# A nanobody against a winged helix-turn-helix domain

The surface that this binder covers is a compact patch on a winged helix-turn-helix domain-containing protein. It comprises the end of a helix, the turn that follows, and neighboring strand and loop segments. It offers exposed backbone groups, a few charged side chains and some hydrophobic ones.

Target sequence: MNQKQTQCKQIVDYIRNKGCITSLEAYQNLKVTQLAARITDLEGRGFVFAKPKYKVGNCKNPVAHYSIAKSGIEP

The binder is a nanobody (VHH) with this starting sequence: EVKLVESGGGLVQPGGSLRLSCAASGRDFDYIFMGWYRQTPGKQRDLVAGININGGIGYGDSVKGRFTISRDNTKNTVYLQMNSLKPEDTAVYYCAAFARNSYTGEREYYWGQGTQVTVSS

Here is the predicted structure of the unmutated complex.
Amino acid sequence: MNQKQTQCKQIVDYIRNKGCITSLEAYQNLKVTQLAARITDLEGRGFVFAKPKYKVGNCKNPVAHYSIAKSGIEP
Amino acid sequence: EVKLVESGGGLVQPGGSLRLSCAASGRDFDYIFMGWYRQTPGKQRDLVAGININGGIGYGDSVKGRFTISRDNTKNTVYLQMNSLKPEDTAVYYCAAFARNSYTGEREYYWGQGTQVTVSS
Repeated sequence: MNQKQTQCKQIVDYIRNKGCITSLEAYQNLKVTQLAARITDLEGRGFVFAKPKYKVGNCKNPVAHYSIAKSGIEP
Repeated sequence: EVKLVESGGGLVQPGGSLRLSCAASGRDFDYIFMGWYRQTPGKQRDLVAGININGGIGYGDSVKGRFTISRDNTKNTVYLQMNSLKPEDTAVYYCAAFARNSYTGEREYYWGQGTQVTVSS
């Protein structure tokens, strides 16, 4: 697995465990500095992310939150 | 605008086979991902099979070994060969695509209207 693929897997696992992810959480907890780019990579695998307008799961803050609405091809 | 046209659904006996097709009609798009999701009443749409522009293929756990996805890049068409069908495969099957507009660079999900697959004696 290359670095981007590993980061995508870490992000998916994080969201499934915690409900959502923010750019700060990705940096602090996963050492992922480009969350938006990894989200785009996951969209290319068929993942569908909920937009920040509504919280999904345990998300407390509507700004810059990503949650999985539909899963795609596992990284 | 991308339109996804599904075909091949229907009624079949357990153990039978069906082949779904989904053609994307947008000429000025790059189809990064194409695949099928299925939905039963009261449930979310779940991934059945998908193929991305890099040739990566994924299947839902319940269909591995029975379903095969393939893609004709010259026609922007994906196919789902469904073998050894079971009653639990009964669902509405939706074609989906993640596509980038070649002019604007914008990326968006597109969904077909769904085709019913019913596996019943």

Residues are numbered sequentially along each chain, without an antibody numbering scheme. Every structure and binding effect described here is computed, not measured.

In the starting model, the binder's CDR1 loop places Ile32 against target Gly44 and Phe33 against target Arg45, Gly46 and Ile73. From CDR3, Phe98 and Tyr109 meet target Glu43, with the tyrosine extending to Phe47 and Val48. In the binder's framework, Tyr37 hydrogen-bonds to the target backbone at Gly46 and Ser71, Leu47 covers target Gly72, and Tyr37, Arg45 and Trp111 gather around target Lys70.

Each variant is made from the best design so far, called the template, and compared with it.

## 1. Tyr109→Ala

With Tyr109→Ala, binding is expected to decrease relative to the template. The binder's tyrosine lies against target Glu43, Phe47 and Val48 and hydrogen-bonds to the Phe47 backbone. A methyl group can supply neither that surface nor that side-chain bond, which probably explains why the variant has no reliable placement on the target. Tyr109 stays.

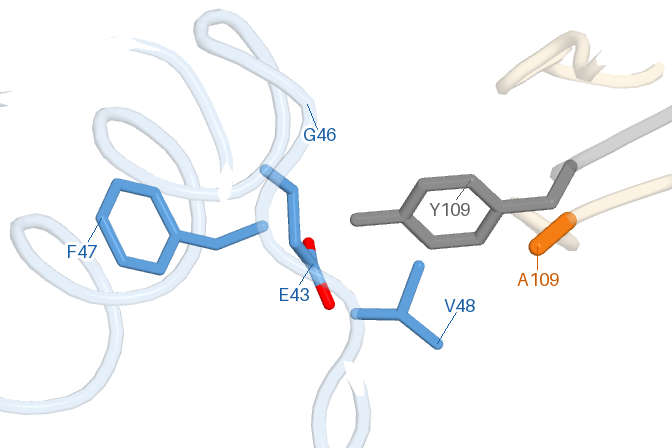
Tyr109→Ala near target Glu43, Phe47 and Val48, with the old side chain gray, the new one orange and target residues blue. The close-ups each come from a single predicted structure, whose polar contacts are dashed; some don't hold up in repeat predictions, and the text doesn't count them.

## 2. Phe33→Asn

After Phe33→Asn, the binder is predicted to hold the target more loosely than the template does. The phenyl ring spans target Arg45, Gly46 and Ile73, linking two segments of the site. With the smaller, polar asparagine, no convincing complex emerges, plausibly because this nonpolar bridge is gone. The edit is dropped.

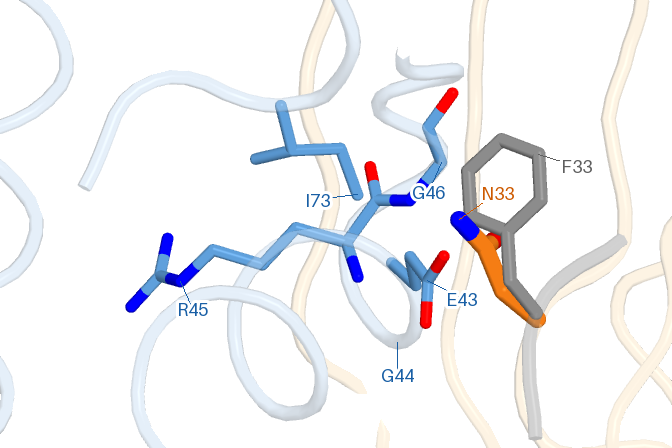
Phe33→Asn laid onto the template's pose, beside target Arg45, Gly46 and Ile73.

## 3. Phe33→Met and Gly50→Tyr

According to the prediction, Phe33→Met with Gly50→Tyr makes the binder worse at holding the target. Methionine is hydrophobic but lacks the flat ring that covers target Arg45 and Gly46, while tyrosine adds bulk where the CDR2 glycine only grazes target Ile73. The new contacts are uncertain and the two effects cannot be separated. Neither edit is kept.

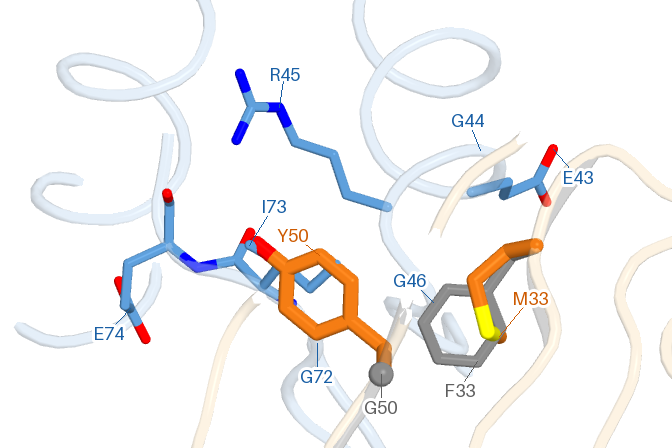
Phe33→Met and Gly50→Tyr laid onto the template's pose, near target Arg45, Gly46, Gly72 and Ile73.

## 4. Gly50→Tyr

With Gly50→Tyr alone, binding is expected to fall below that of the template. Although the binder retains Phe33, its position on the target is poorly defined. The glycine's marginal contact with target Ile73 need not imply an empty pocket, and a large ring may crowd this part of the interface. Gly50 remains.

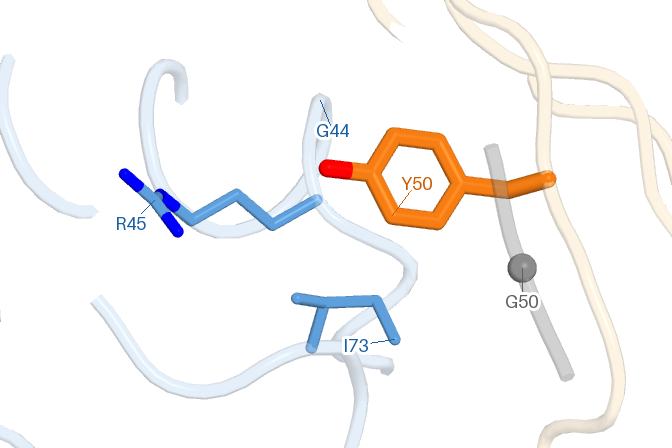
Gly50→Tyr with target Gly44, Arg45 and Ile73.

## 5. Phe33→Ser and Tyr109→Pro

After Phe33→Ser and Tyr109→Pro, the modelled grip on the target is looser than the template's. The binder gives up one ring facing target Gly46 and Ile73 and another facing Phe47 and Val48, and no dependable arrangement results. Lost packing is a likely cause, and proline may also constrain CDR3. The template is unchanged.

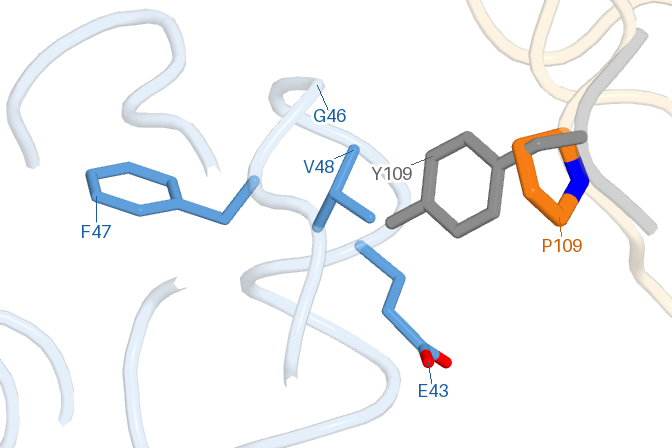
Tyr109→Pro laid onto the template's pose, beside target Glu43, Phe47 and Val48.

## 6. Ile32→Asp and Tyr109→Arg

The prediction is that Ile32→Asp with Tyr109→Arg leaves the binder worse at holding the target. Aspartate replaces a hydrophobic contact on target Gly44 with a negative charge, perhaps too near target Glu43. Arginine replaces the ring that lies along Glu43, Phe47 and Val48. The variant cannot be placed with confidence, and neither edit can be singled out. Both are set aside.

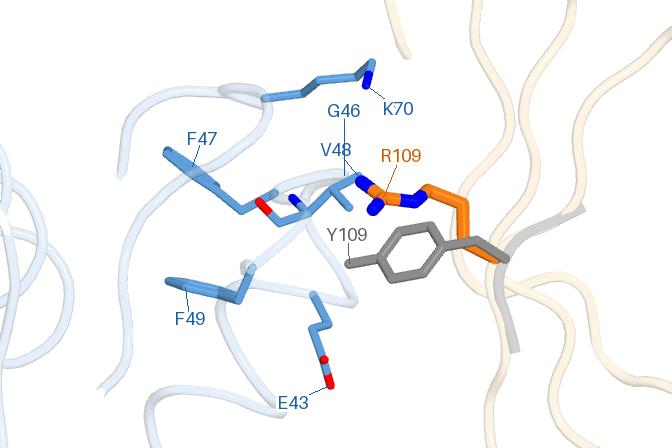
Tyr109→Arg laid onto the template's pose, near target Glu43, Phe47, Val48 and Lys70.

## 7. Asn52→Leu and Ile57→Thr

Once Asn52→Leu and Ile57→Thr are made, binding is expected to increase relative to the template. In CDR2, Asn52 merely brushes target Gly44, Arg45 and Ile73, whereas Leu52 settles against Ile73, pairing two aliphatic side chains. Binder position 57 stays at the fringe of Ile73 with either residue. The contacts point toward the leucine, although the edits are not tested separately. Both enter the template.

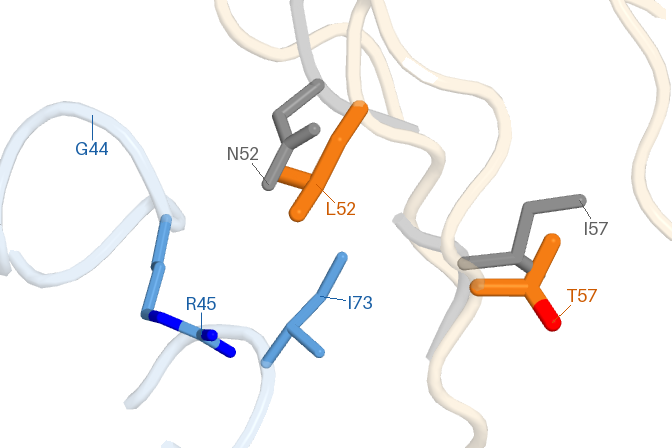
Asn52→Leu and Ile57→Thr with target Gly44, Arg45 and Ile73.

## 8. Leu52→Asn, Thr57→Tyr and Phe98→Lys

After Leu52→Asn, Thr57→Tyr and Phe98→Lys, the binder is predicted to hold on far more loosely than the template does. The edits remove the leucine from target Ile73, enlarge a peripheral side chain, and put a charge where the phenyl ring meets target Glu43 and Gly44. No clear binding geometry survives, possibly because two nonpolar contacts go at once. None is retained.

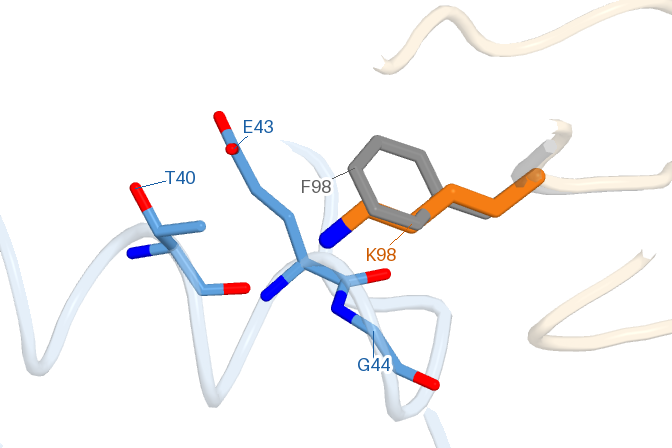
Phe98→Lys laid onto the template's pose, beside target Thr40, Glu43 and Gly44.

## 9. Tyr109→Arg

According to the prediction, Tyr109→Arg makes the binder better at holding the target. Arginine preserves the hydrogen bond to the target's Phe47 backbone and the contact with Val48, and it turns packing against Glu43 into a salt bridge. That charge pairing appears to outweigh the loss of packing on Phe47 and of the bond from binder Tyr37 to target Ser71.

Arg109 joins the template. The result casts suspicion on Asp32 in variant 6, although CDR2 also differs between the two.

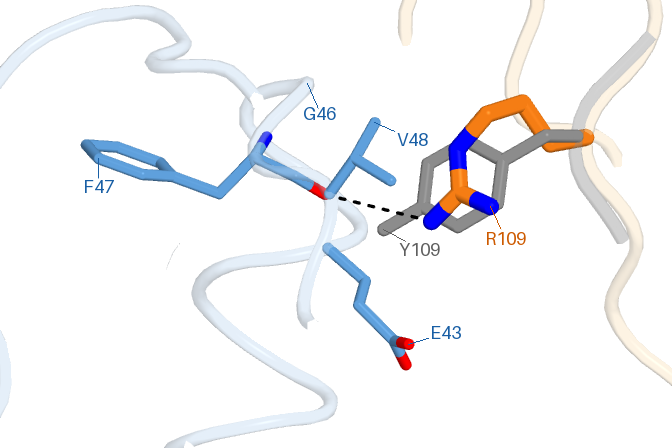
Tyr109→Arg with target Glu43, Gly46, Phe47 and Val48.

## 10. Phe98→Leu

With Phe98→Leu, binding is expected to stay about level with the template. The smaller side chain still rests on target Gly44 but gives up packing against Glu43. Elsewhere, binder Tyr37 regains its bond to the target's Ser71 backbone, and binder Arg107 gains one to the Thr40 backbone. These changes may roughly cancel. The template keeps Phe98.

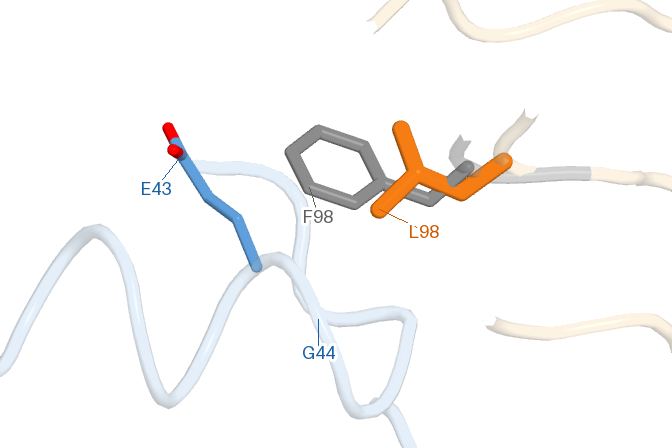
Phe98→Leu beside target Glu43 and Gly44.

## 11. Phe33→Asp, Thr57→Tyr and Phe98→Tyr

After Phe33→Asp, Thr57→Tyr and Phe98→Tyr, the computed hold on the target is much looser than the template's. No trustworthy complex is obtained. Aspartate might seem a partner for target Arg45, but the ring it replaces also covers Gly46 and Ile73, where burying a charge would be costly. The new tyrosines, near target Ile73 and Glu43, may contribute too. All three edits are discarded.

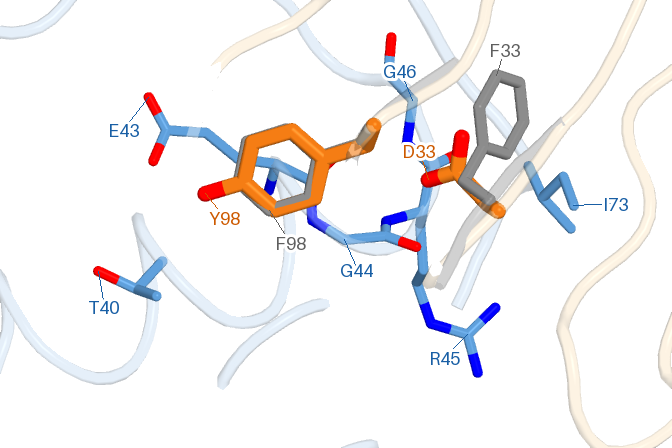
Phe33→Asp and Phe98→Tyr laid onto the template's pose, near target Glu43, Gly44, Arg45 and Ile73.

## 12. Gly56→Leu and Asn101→Ser

In the prediction, Gly56→Leu with Asn101→Ser makes the binder no better or worse at holding the target. Leu56, like the glycine, only skims target Ile73, and binder position 101 makes no lasting contact in either form. The level outcome fits this lack of new contact, and neither edit is carried forward.

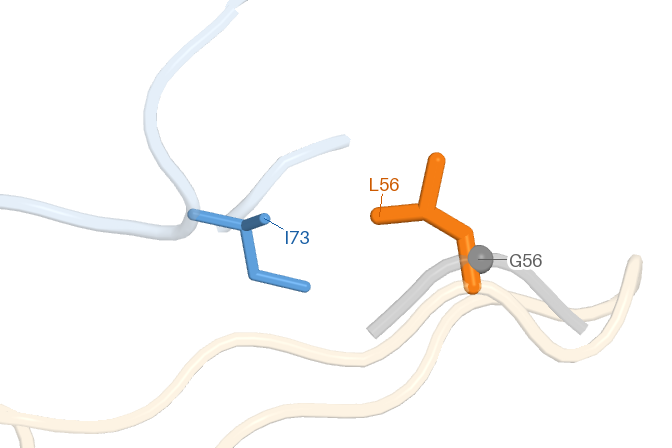
Gly56→Leu beside target Ile73.

## 13. Leu52→Asn and Arg109→Pro

Once Leu52→Asn and Arg109→Pro are introduced, binding is expected to drop far below that of the template. Asparagine withdraws a hydrophobic partner from target Ile73. Proline cannot reproduce the arginine's salt bridge to target Glu43 or donate a hydrogen bond to the Phe47 backbone. Either loss could underlie the absence of a well-defined complex. The template stands.

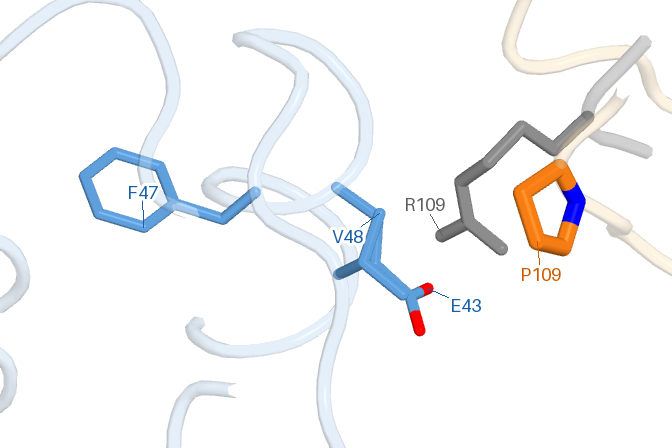
Arg109→Pro with target Glu43, Phe47 and Val48.

## 14. Ile51→Leu and Phe98→Arg

After Ile51→Leu and Phe98→Arg, the binder is predicted to grip much more loosely than the template does. Binder Ile51 hardly reaches target Ile73, while Phe98 lies over target Glu43 and Gly44. The variant's own contacts are unresolved. As in variant 8, a positive charge at position 98 brings no evident benefit despite the nearby glutamate, though other edits confound both cases. Neither edit is adopted.

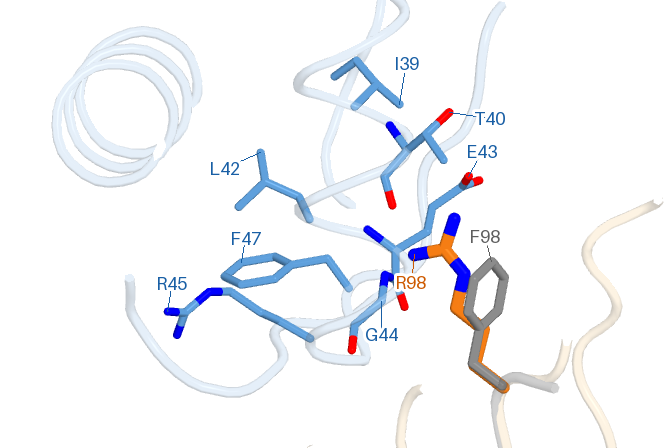
Phe98→Arg laid onto the template's pose, near target Thr40, Glu43 and Gly44.

## 15. Phe33→Tyr and Arg109→Ala

According to the prediction, Phe33→Tyr with Arg109→Ala makes the binder far worse at holding the target. Tyr33 still covers target Arg45, Gly46 and Ile73, but Ala109 maintains none of the arginine's interactions with Glu43, Phe47 and Val48, and the binder shifts on the surface. Together with variant 1, this implicates the alanine without clearing the tyrosine. Both edits are dropped.

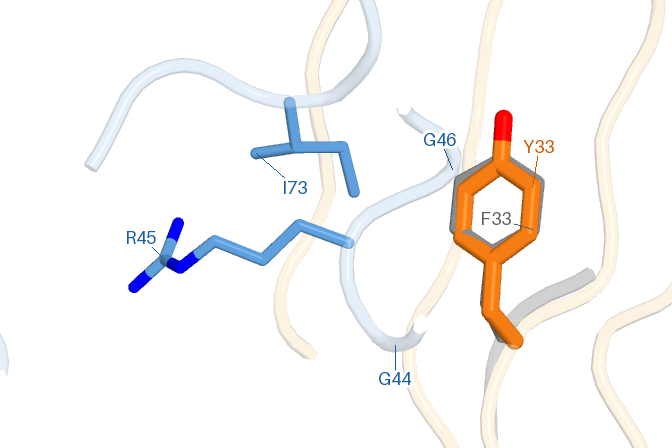
Phe33→Tyr with target Arg45, Gly46 and Ile73.

## 16. Phe29→Tyr, Gly56→Leu and Phe98→Leu

With Phe29→Tyr, Gly56→Leu and Phe98→Leu, binding is expected to rise above that of the template. Leu56 now presses against target Ile73, Leu98 sits only lightly on Glu43 and Gly44, and binder position 29 has no persistent contact before or after. Hydrogen bonds form from binder Tyr37 and Arg107 to the target backbone at Ser71 and Thr40, respectively.

Each leucine appears earlier in a variant with a level outcome, so the gain may come from their combination or from an indirect effect of Tyr29. All three edits enter the template.

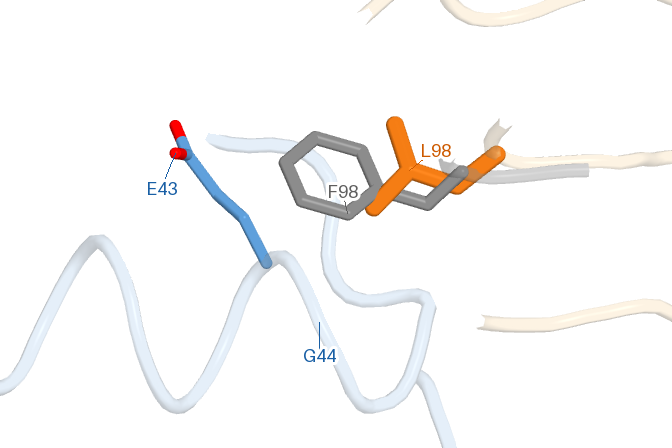
Phe98→Leu with target Glu43 and Gly44.

## 17. Gly58→Thr

After Gly58→Thr, the modelled hold is far looser than the template's. The binder's glycine makes only glancing contact with target Ile73, yet its replacement leaves no credible docking arrangement. That contact alone does not explain so large an effect. A branched side chain may lack room here, or the backbone may need glycine's flexibility. Gly58 is kept.

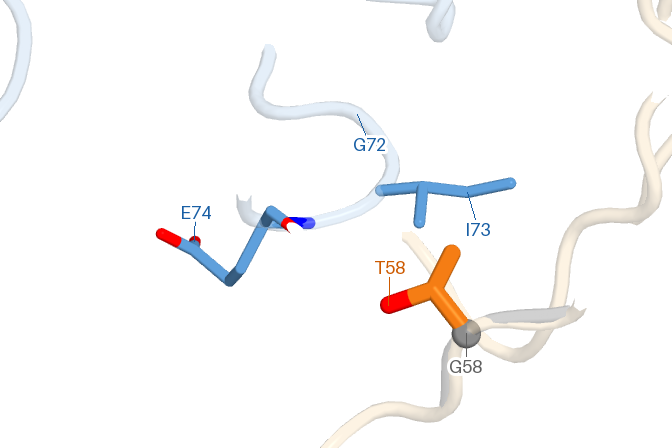
Gly58→Thr laid onto the template's pose, beside target Gly72, Ile73 and Glu74.

## 18. Thr57→Met, Gly58→Val and Arg107→Gln

Together, Thr57→Met, Gly58→Val and Arg107→Gln are predicted to make the binder much worse at holding the target. In the template, Arg107 bonds to the target's Thr40 backbone and forms a salt bridge with Glu43, which neutral glutamine cannot replace. Near target Ile73, methionine lengthens position 57 and valine again puts a branched side chain at 58. The binder's placement is uncertain, and any of the edits may contribute. None is kept.

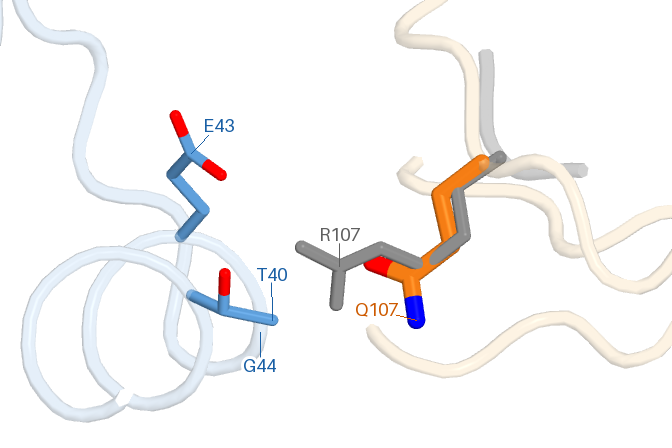
Arg107→Gln laid onto the template's pose, near target Thr40, Glu43 and Gly44.

## 19. Leu98→Ile

With Leu98→Ile, binding is expected to decrease sharply relative to the template. Both isomers touch target Glu43 and Gly44 only faintly, but binder Ile32 loses its packing against Gly44. Moving the branch closer to the backbone may disturb the fit between CDR3 and CDR1, so that the cost appears at another residue. Leu98 stays.

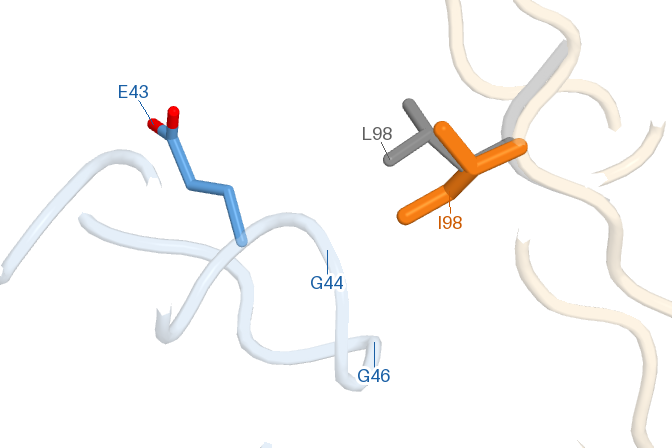
Leu98→Ile with target Glu43, Gly44 and Gly46.

## The resulting design and what the target wants

The best design overall is variant 16, which carries Phe29→Tyr, Asn52→Leu, Gly56→Leu, Ile57→Thr, Phe98→Leu and Tyr109→Arg. It is predicted to bind far better than the starting design, with moderate confidence in the modelled interface.

Final sequence: EVKLVESGGGLVQPGGSLRLSCAASGRDYDYIFMGWYRQTPGKQRDLVAGILINGLTGYGDSVKGRFTISRDNTKNTVYLQMNSLKPEDTAVYYCAALARNSYTGERERYWGQGTQVTVSS

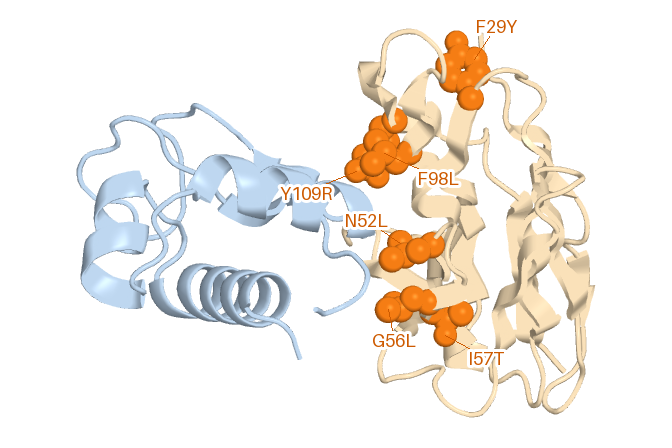
The whole final complex, with the target pale blue, the binder pale orange and side chains that differ from the start as orange spheres.

The predictions favor hydrophobic cover around target Ile73, supplied by a phenyl ring at binder position 33 and leucines at 52 and 56. Binder Ile32 rests on target Gly44. The framework completes the surface, with Tyr37 bonding to the target backbone, Leu47 on target Gly72, and Arg45 and Trp111 against target Lys70.

Near target Glu43, the predictions favor long, positively charged hydrogen-bond donors at binder positions 107 and 109. Arg109 forms a salt bridge when first introduced. In the final model, Arg107 holds that bridge and bonds to the target's Thr40 backbone, while Arg109 lies against target Val48. Binder position 98 accepts leucine or phenylalanine.

The single edits to avoid in the binder are alanine at 109, asparagine at 33, tyrosine at 50, threonine at 58 and isoleucine at 98. Proline at 109, aspartate at 32 or 33, and a positive charge at 98 also accompany weaker predicted binding, though the evidence comes only from variants with several edits.